Scientist: The target is a bacterial ABM domain-containing protein, and the site is a mostly helical surface where acidic, basic and hydrophobic side chains lie close together. A nanobody has to cover the greasy parts without burying charges that have no partner.

The target sequence: MDHVLIIHSVRDYAAWKQVFDEAAALRRRAGELSYQLLRDEHDANRVVHFSRWTSLAEARAFFESPGLEEIRRRAGVEAPEFNYLHGLEQGTL

The starting nanobody: EVQLVESGGGLVQPGGSLRLSCAASGFTFDEYGMSWVRQAPGKGLEWVAVIGPLGSITDYVDSVKGRFTISRDNAKKSLYLQMNSLRAEDTAVYYCARSLYFLRPRDLEGLVRGQGTLVTVSS

Predicted complex (target, then binder):
Amino acid sequence: MDHVLIIHSVRDYAAWKQVFDEAAALRRRAGELSYQLLRDEHDANRVVHFSRWTSLAEARAFFESPGLEEIRRRAGVEAPEFNYLHGLEQGTL
Amino acid sequence: EVQLVESGGGLVQPGGSLRLSCAASGFTFDEYGMSWVRQAPGKGLEWVAVIGPLGSITDYVDSVKGRFTISRDNAKKSLYLQMNSLRAEDTAVYYCARSLYFLRPRDLEGLVRGQGTLVTVSS
């Protein structure tokens, strides 16, 4: 139940989403199993990408890969924050 | 096994047009970026264009921008290169190549590619 929480501002959501979708197969091959996209209540360009991964080691290798900085730049990502998280519990109320 | 088969090359006059095709098999086509690379007589490989897995992001080497258009049809597992306003310096063997990214590949010689199709631009 390993997760990555990415919080970043994007210059233009539609342009960012195009790159995000084009990279879906790349993320799947790297170990991303599922994701949720969320946005800040007040800032439509502050986007949260919460994803489940096969392992945090694979997630780190992906996000620190040589090509990903260029992908982020093309996508218009600003000030990305990466949080690598072990799962504690998932529940429904 | 991965197979990439290029076609559509030939002899054309300067200013003319050609459309190259590439038939892909042996892998999940819509999960990979694709590139065209070329090799002019006596030269090394040169990257020409790249297209993302969904077909919405493209990039080109500067010398072909505005003249060449890369496209794909994921239902037909096919990659295309429309080449317009052809010049003598476009003479090369053109290869269809599988890419991992929608970015310009850095290692052209390591790409999975077909056997190529010859384009000759001559008066």
């Amino acid at each position: 139940m390993d997760h990555v929480l990415i919080i970043h501002s994007v210059r233009d959501y539609a342009a960012w989403k195009q790159v995000f979708d084009e990279a879906a197969a790349l993320r799947r091959r790297a170990g991303e199993l599922s994701y949720q996209l969320l946005r800040d209540e007040h800032d439509a360009n502050r986007v949260v990408h919460f994803s489940r991964w096969t392992s945090l080691a694979e997630a780190r290798a992906f996000f620190e890969s040589p090509g990903l900085e260029e992908i982020r730049r093309r996508a218009g990502v600003e000030a990305p924050e990466f949080n690598y998280l072990h799962g504690l519990e998932q529940g429904t109320l | 096994e991965v197979q990439l088969v290029e076609s559509g090359g030939g002899l054309v006059q300067p200013g003319g047009s050609l459309r190259l095709s590439c038939a892909a098999s042996g892998f999940t086509f819509d999960e990979y970026g694709m590139s065209w690379v070329r090799q002019a007589p006596g030269k090394g490989l040169e990257w020409v264009a790249v297209i993302g897995p969904l077909g919405s992001i493209t990039d080109y080497v500067d010398s072909v921008k505005g003249r060449f258009t890369i496209s794909r049809d994921n239902a037909k597992k096919s990659l295309y290169l429309q080449m317009n306003s052809l010049r003598a310096e476009d003479t090369a063997v053109y290869y269809c190549a599988r890419s991992l990214y929608f970015l310009r590949p850095r290692d052209l010689e390591g790409l999975v590619r077909g056997q190529g199709t010859l384009v000759t631009v001559s008066s």

Colleague: All the structures and outcomes here are computed, not measured. Numbering runs sequentially along each chain, with no antibody scheme. Each round is compared with the working design, the highest-ranked variant so far.

Scientist: Round one pairs E to Q at position 31 in CDR1 with L to Y at position 103 in CDR3. E31 touches target A25, forms a salt bridge with R28 and has a backbone hydrogen bond to R29. L103 lies against target E70, I71 and R74. Should the pair keep, gain or lose binding?

Colleague: It is expected to lose a great deal, with no reliable placement on the target. Losing the charge pair or adding a bulky ring could be responsible, but the round cannot separate them.

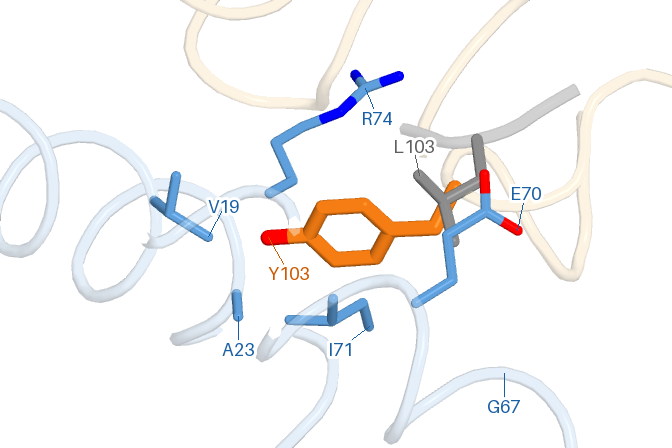
L to Y at position 103, overlaid on the earlier pose, with the old side chain gray, the new one orange and target residues including E70, I71 and R74 blue. These views use one predicted model apiece and draw its polar contacts as dashes; the text counts only contacts that most of the models share.

Scientist: Is T to Y at position 58 in CDR2 predicted to strengthen or weaken binding? T58 only grazes target R74.

Colleague: To weaken it greatly, leaving the binding mode uncertain. Tyrosine may be hard to accommodate, though so faint a contact explains little.

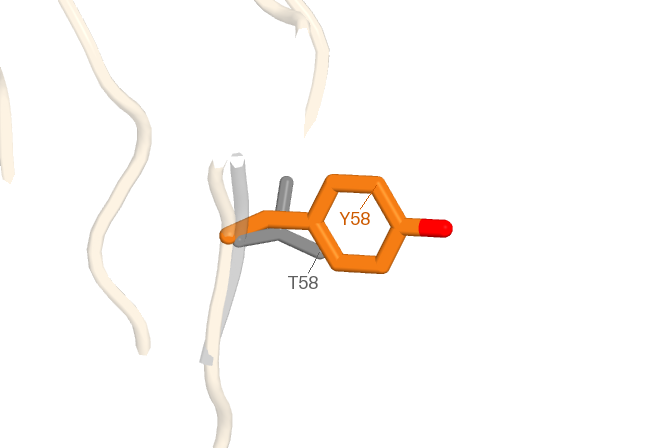
T to Y at position 58, overlaid on the earlier pose, with no target residue near enough to draw.

Scientist: Y32 in CDR1 rests against target R29. True or false: Y to V at position 32 would boost affinity.

Colleague: False; predicted affinity falls steeply, and no dependable complex emerges. An aromatic ring offers arginine a broad face, which the short valine probably cannot replace.

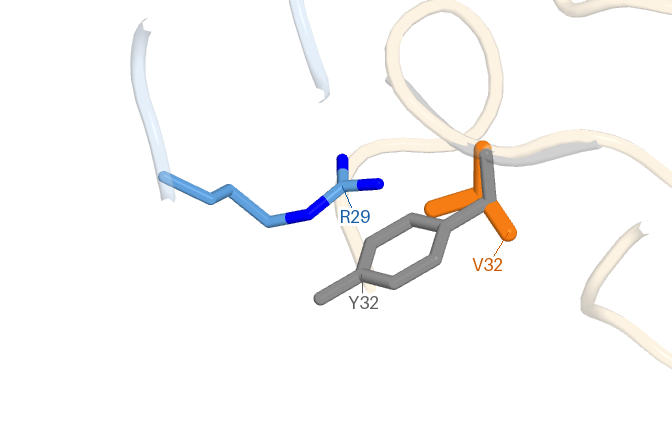
Y to V at position 32, overlaid on the earlier pose beside target R29.

Scientist: L54 in CDR2 packs against target D21 and E22, with a backbone hydrogen bond to E22. What is expected of L to S at position 54?

Colleague: A large predicted loss of binding, with no trustworthy pose. Acidic side chains have hydrocarbon stems too, and serine is probably too small and polar to cover them.

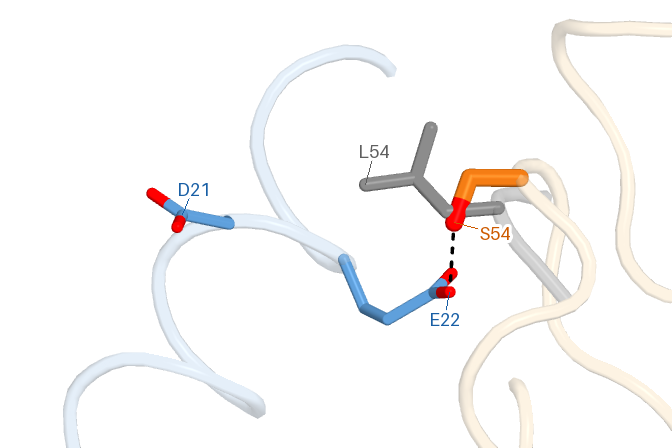
L to S at position 54, with target D21 and E22.

Scientist: Take I to D at position 57 with T to K at position 58. I57 contacts target Q18, V19 and E22, with a backbone bond to E22, while T58 skims target R74. Stronger or weaker?

Colleague: Predicted to be weaker, and the new contacts are uncertain. Aspartate may give up hydrophobic packing and repel target E22, but the lysine could also contribute.

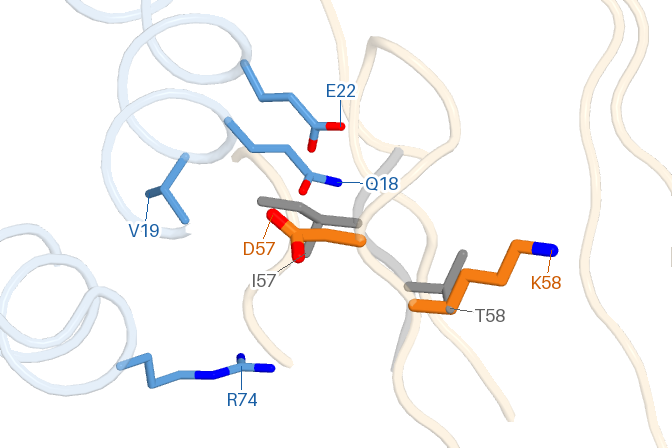
I to D at position 57 and T to K at position 58, with target Q18, V19, E22 and R74.

Scientist: L100 in CDR3 has a backbone hydrogen bond to target R29. True or false: L to D at position 100 would raise affinity.

Colleague: True, predicted affinity rises, and this replaces the start as the working design. D100 only brushes target L26 and R29, and binder S56 loses its backbone bond to target Q18, so the contacts don't explain the gain. Longer-range attraction between aspartate and arginine is one possibility.

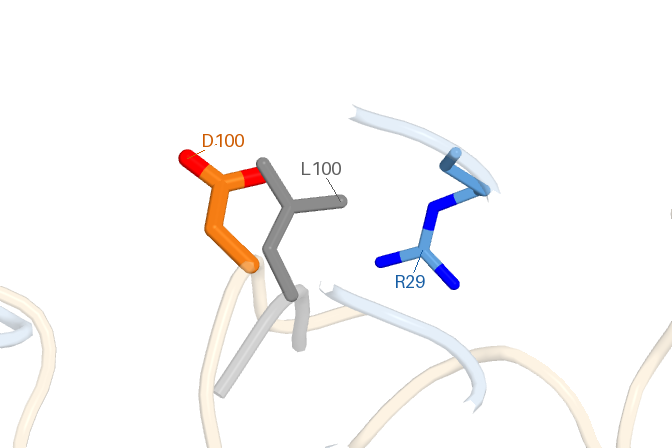
L to D at position 100, with target R29.

Scientist: P53 in CDR2 makes slight contact with target E22. Would P to H at position 53 keep, gain or lose binding?

Colleague: It is predicted to lose heavily, with no convincing placement. Proline may shape the loop whose backbone meets E22, or histidine may simply be too large.

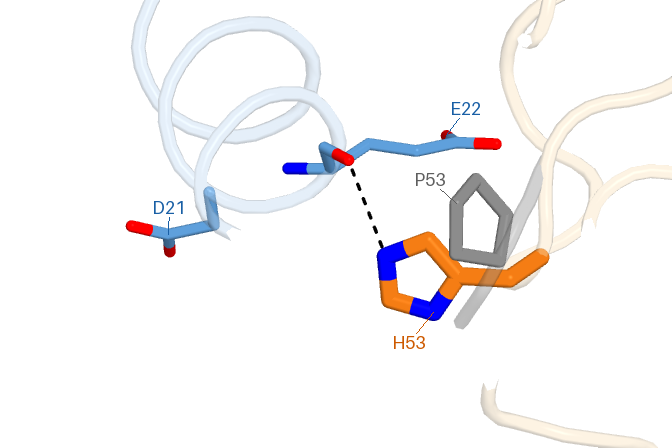
P to H at position 53, with target D21 and E22.

Scientist: Binder L103 now touches target G67, E70, I71 and R74. Does L to V at position 103 strengthen or weaken binding?

Colleague: It is predicted to strengthen it, and the swap is kept. V103 contacts just E70 and I71. Binder P53 gains packing on target E22 and A25, and S56 regains its bond to target Q18, though binder Y101 leaves target L26. The shorter side chain may let CDR2 settle closer.

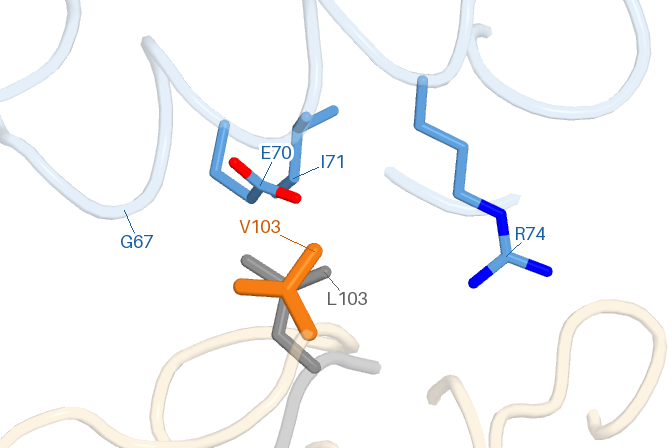
L to V at position 103, with target G67, E70, I71 and R74.

Scientist: S56 in CDR2 has backbone hydrogen bonds to target Q18 and E22, plus another hydrogen bond to E22. True or false: S to T at position 56 would boost affinity.

Colleague: False; computed affinity stays about level, so serine remains. Threonine makes the same bonds, and its extra methyl apparently adds little.

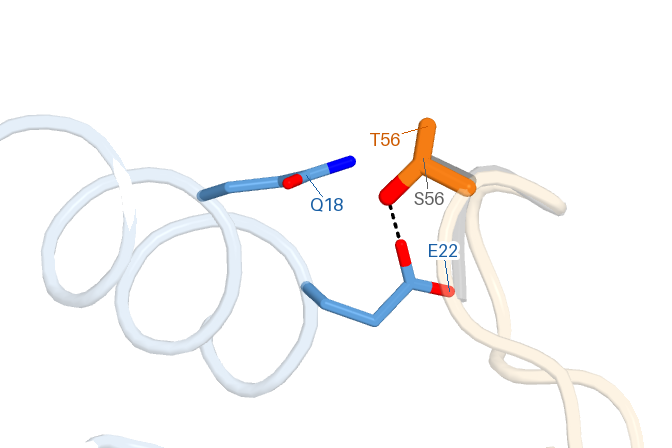
S to T at position 56, with target Q18 and E22.

Scientist: Binder I57 lies against target Q18 and E22, with its backbone bond to E22. How should I to P at position 57 fare?

Colleague: Binding is expected to drop sharply, and the pose is unresolved. Proline lacks an amide hydrogen and restricts the backbone, so it may disrupt both the bonding and the packing.

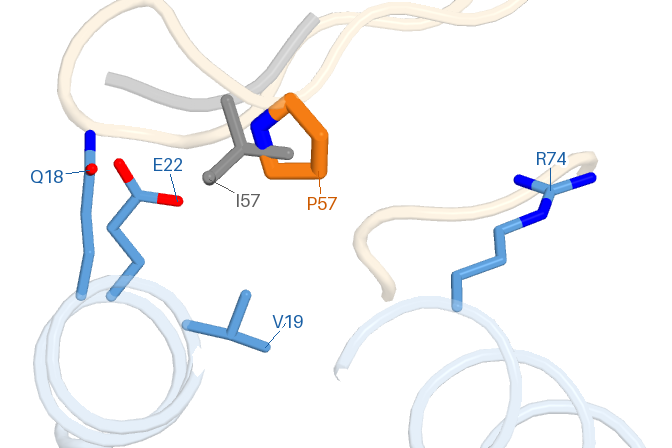
I to P at position 57, with target Q18, V19, E22 and R74.

Scientist: R106 in CDR3 leans on target P66. Is R to V at position 106 predicted to strengthen or weaken binding?

Colleague: Neither; predicted binding is about the same, and arginine stays. V106 has no consistent target contact, while binder P53 picks up target L26. The contact with P66 seems dispensable.

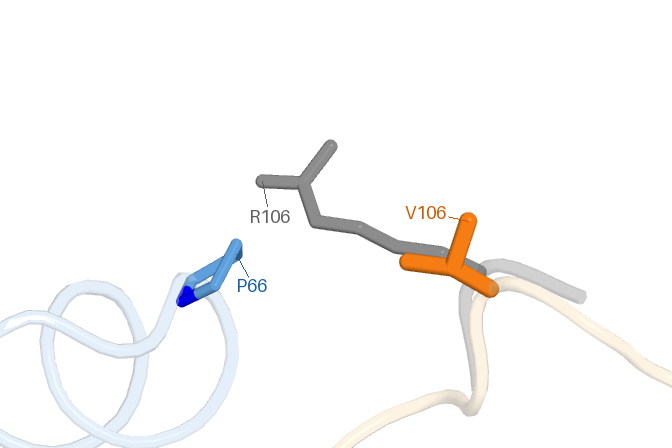
R to V at position 106, with target P66.

Scientist: Return to binder S56 and its bonds to target Q18 and E22. True or false: S to W at position 56 would raise affinity.

Colleague: False; modelled affinity hardly moves, and the working design is unchanged. W56 keeps only the backbone bond to E22 but packs against target D21. That packing may offset the lost bonds.

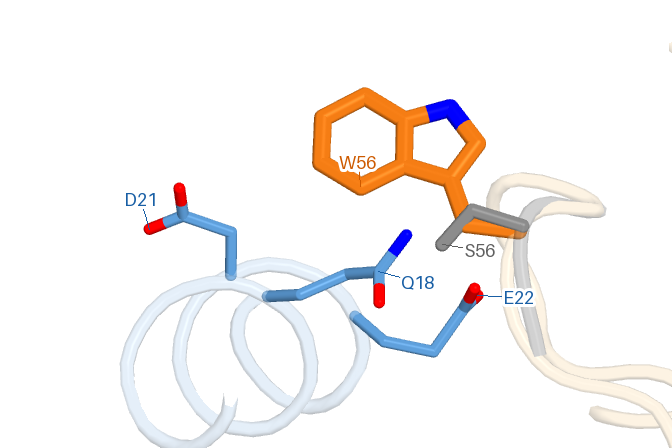
S to W at position 56, with target Q18, D21 and E22.

Scientist: Consider Y to W at position 32 with L to M at position 54. Y32 touches target R29, and L54 touches target D21 and E22, with a backbone bond to E22. Keep, gain or lose?

Colleague: A predicted gain in binding, and both swaps carry forward. Both residues keep those contacts, and binder P53 adds target L26. A broader ring or a more flexible hydrophobic chain may fit better, but neither can be credited alone.

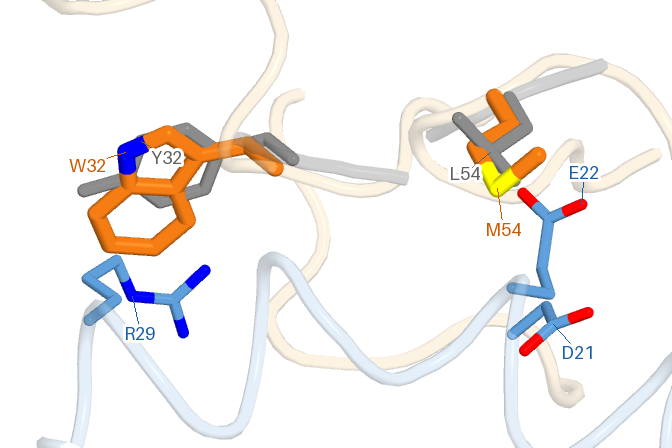
Y to W at position 32 and L to M at position 54, with target D21, E22 and R29.

Scientist: Binder V103 sits against target E70 and I71. Does V to L at position 103 strengthen or weaken binding in this setting?

Colleague: It is predicted to weaken it greatly. Leucine also reaches target R74, but binder P53 loses target E22 and L26, and binder Y101 loses a hydrogen bond to target S65. As the opposite swap suggests, extra length here may unseat other parts of the interface.

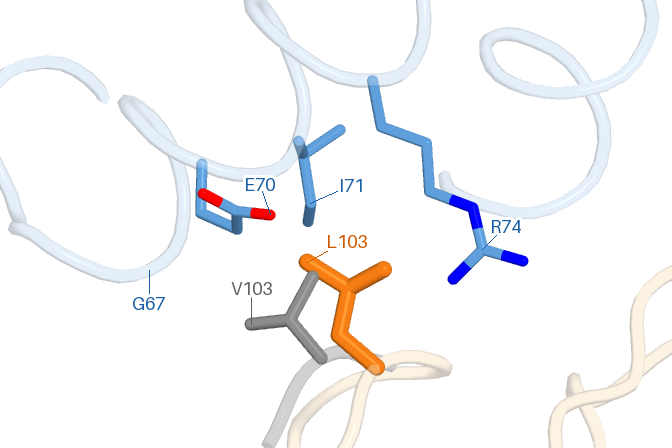
V to L at position 103, with target G67, E70, I71 and R74.

Scientist: Y101 in CDR3 makes that bond to target S65 and covers G67 and I71. True or false: Y to R at position 101 would boost affinity.

Colleague: False; predicted affinity goes far down. R101 merely skims target L26, S65 and G67. Binder E31, F102 and V103 gain target A25, L68 and G67 respectively, but P53 loses target A25 and S56 loses both backbone bonds. A flexible, charged chain probably cannot stand in for the ring and its hydroxyl.

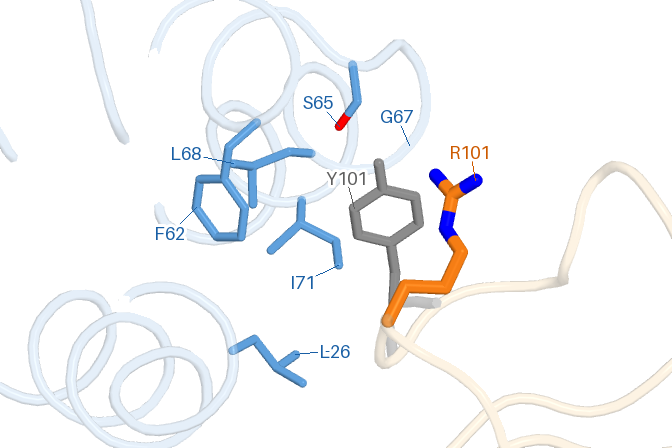
Y to R at position 101, with target residues including L26, S65, G67 and I71.

Scientist: Binder F102 nestles among target V19, E22, A23, L26 and I71, with a backbone bond to R74. What is expected of F to L at position 102?

Colleague: A large loss of predicted binding. Leucine loses V19 and the R74 bond. Binder Y101 parts from target S65 and I71, and S56 loses its bond to target Q18, although E31 gains target A25. The full ring seems necessary to fill this hydrophobic patch.

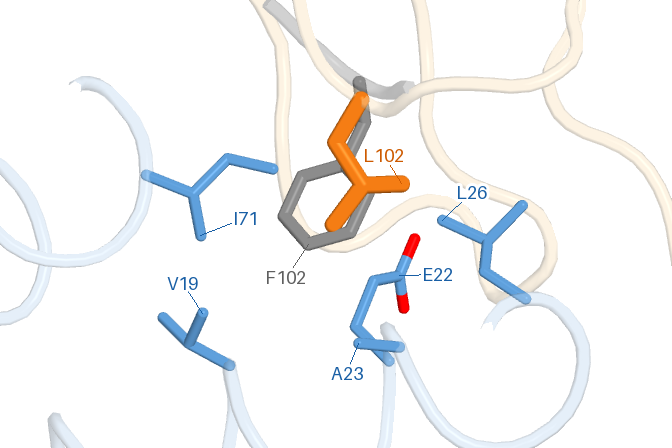
F to L at position 102, with target V19, E22, A23, L26 and I71.

Scientist: R104 in CDR3 has no lasting contact with the target. Is R to P at position 104 predicted to strengthen or weaken binding?

Colleague: To strengthen it, so proline joins the working design. P104 only grazes target R74, which hardly explains the gain. It may stiffen the loop, or help by removing a positive charge near R74.

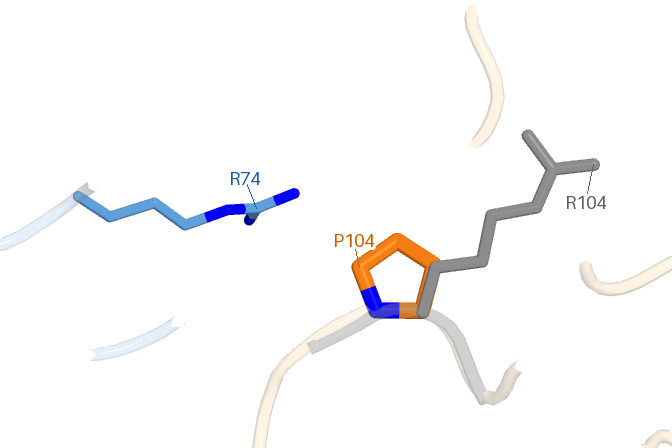
R to P at position 104, with target R74.

Scientist: Binder W32 lies against target R29. True or false: W to Q at position 32 would raise affinity.

Colleague: False; predicted affinity falls a long way. Q32 scarcely reaches R29, and binder E31 shifts its packing from target R29 to A25. Together with the valine result, this suggests that the position needs an aromatic face.

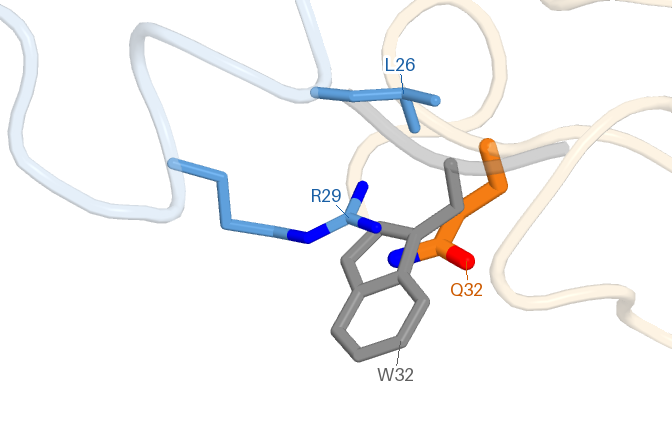
W to Q at position 32, with target L26 and R29.

Scientist: Which variant ranks highest overall?

Colleague: The one carrying W32, M54, D100, V103 and P104. It is predicted to bind far better than the start, and its interface is modelled with confidence.

Its sequence: EVQLVESGGGLVQPGGSLRLSCAASGFTFDEWGMSWVRQAPGKGLEWVAVIGPMGSITDYVDSVKGRFTISRDNAKKSLYLQMNSLRAEDTAVYYCARSDYFVPPRDLEGLVRGQGTLVTVSS

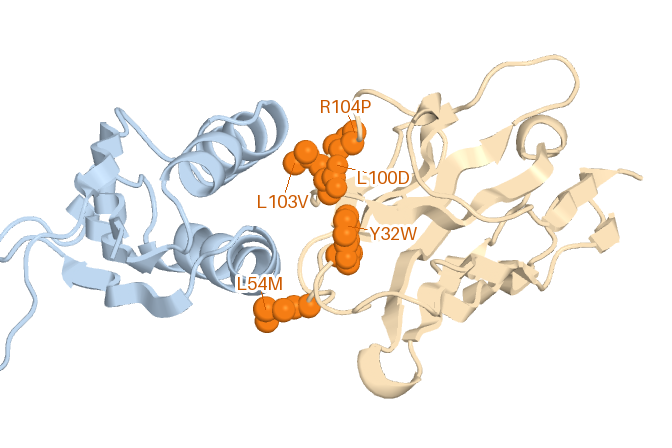
The whole final complex, with the target pale blue, the binder pale orange and the side chains that differ from the start as orange spheres.

Scientist: So what does this target want from a binder?

Colleague: In CDR3, the predictions favor two aromatics followed by a compact hydrophobic residue. F102 spans target V19, A23, L26 and I71, while Y101 covers target G67 and I71 and bonds to S65. V103 now touches target E70, I71 and R74, so leucine's drawback is probably its bulk rather than its contact with R74. Aspartate at 100 and proline at 104 are favored despite little direct contact.

In CDR2, they favor backbone hydrogen bonds from positions 54 to 57 to target E22, flanked by packing from P53, a long hydrophobic side chain at 54, and I57. In CDR1, they favor an aromatic at 32 against target R29. Binder D30 and E31 pair with target R28, and binder D59 with target R74, though no round isolates those salt bridges.

Binder positions 56 and 106 tolerate the swaps tried. The predictions argue against losing the rings at 32, 101 or 102, enlarging 103, or placing histidine at 53, serine at 54, proline at 57 or tyrosine at 58.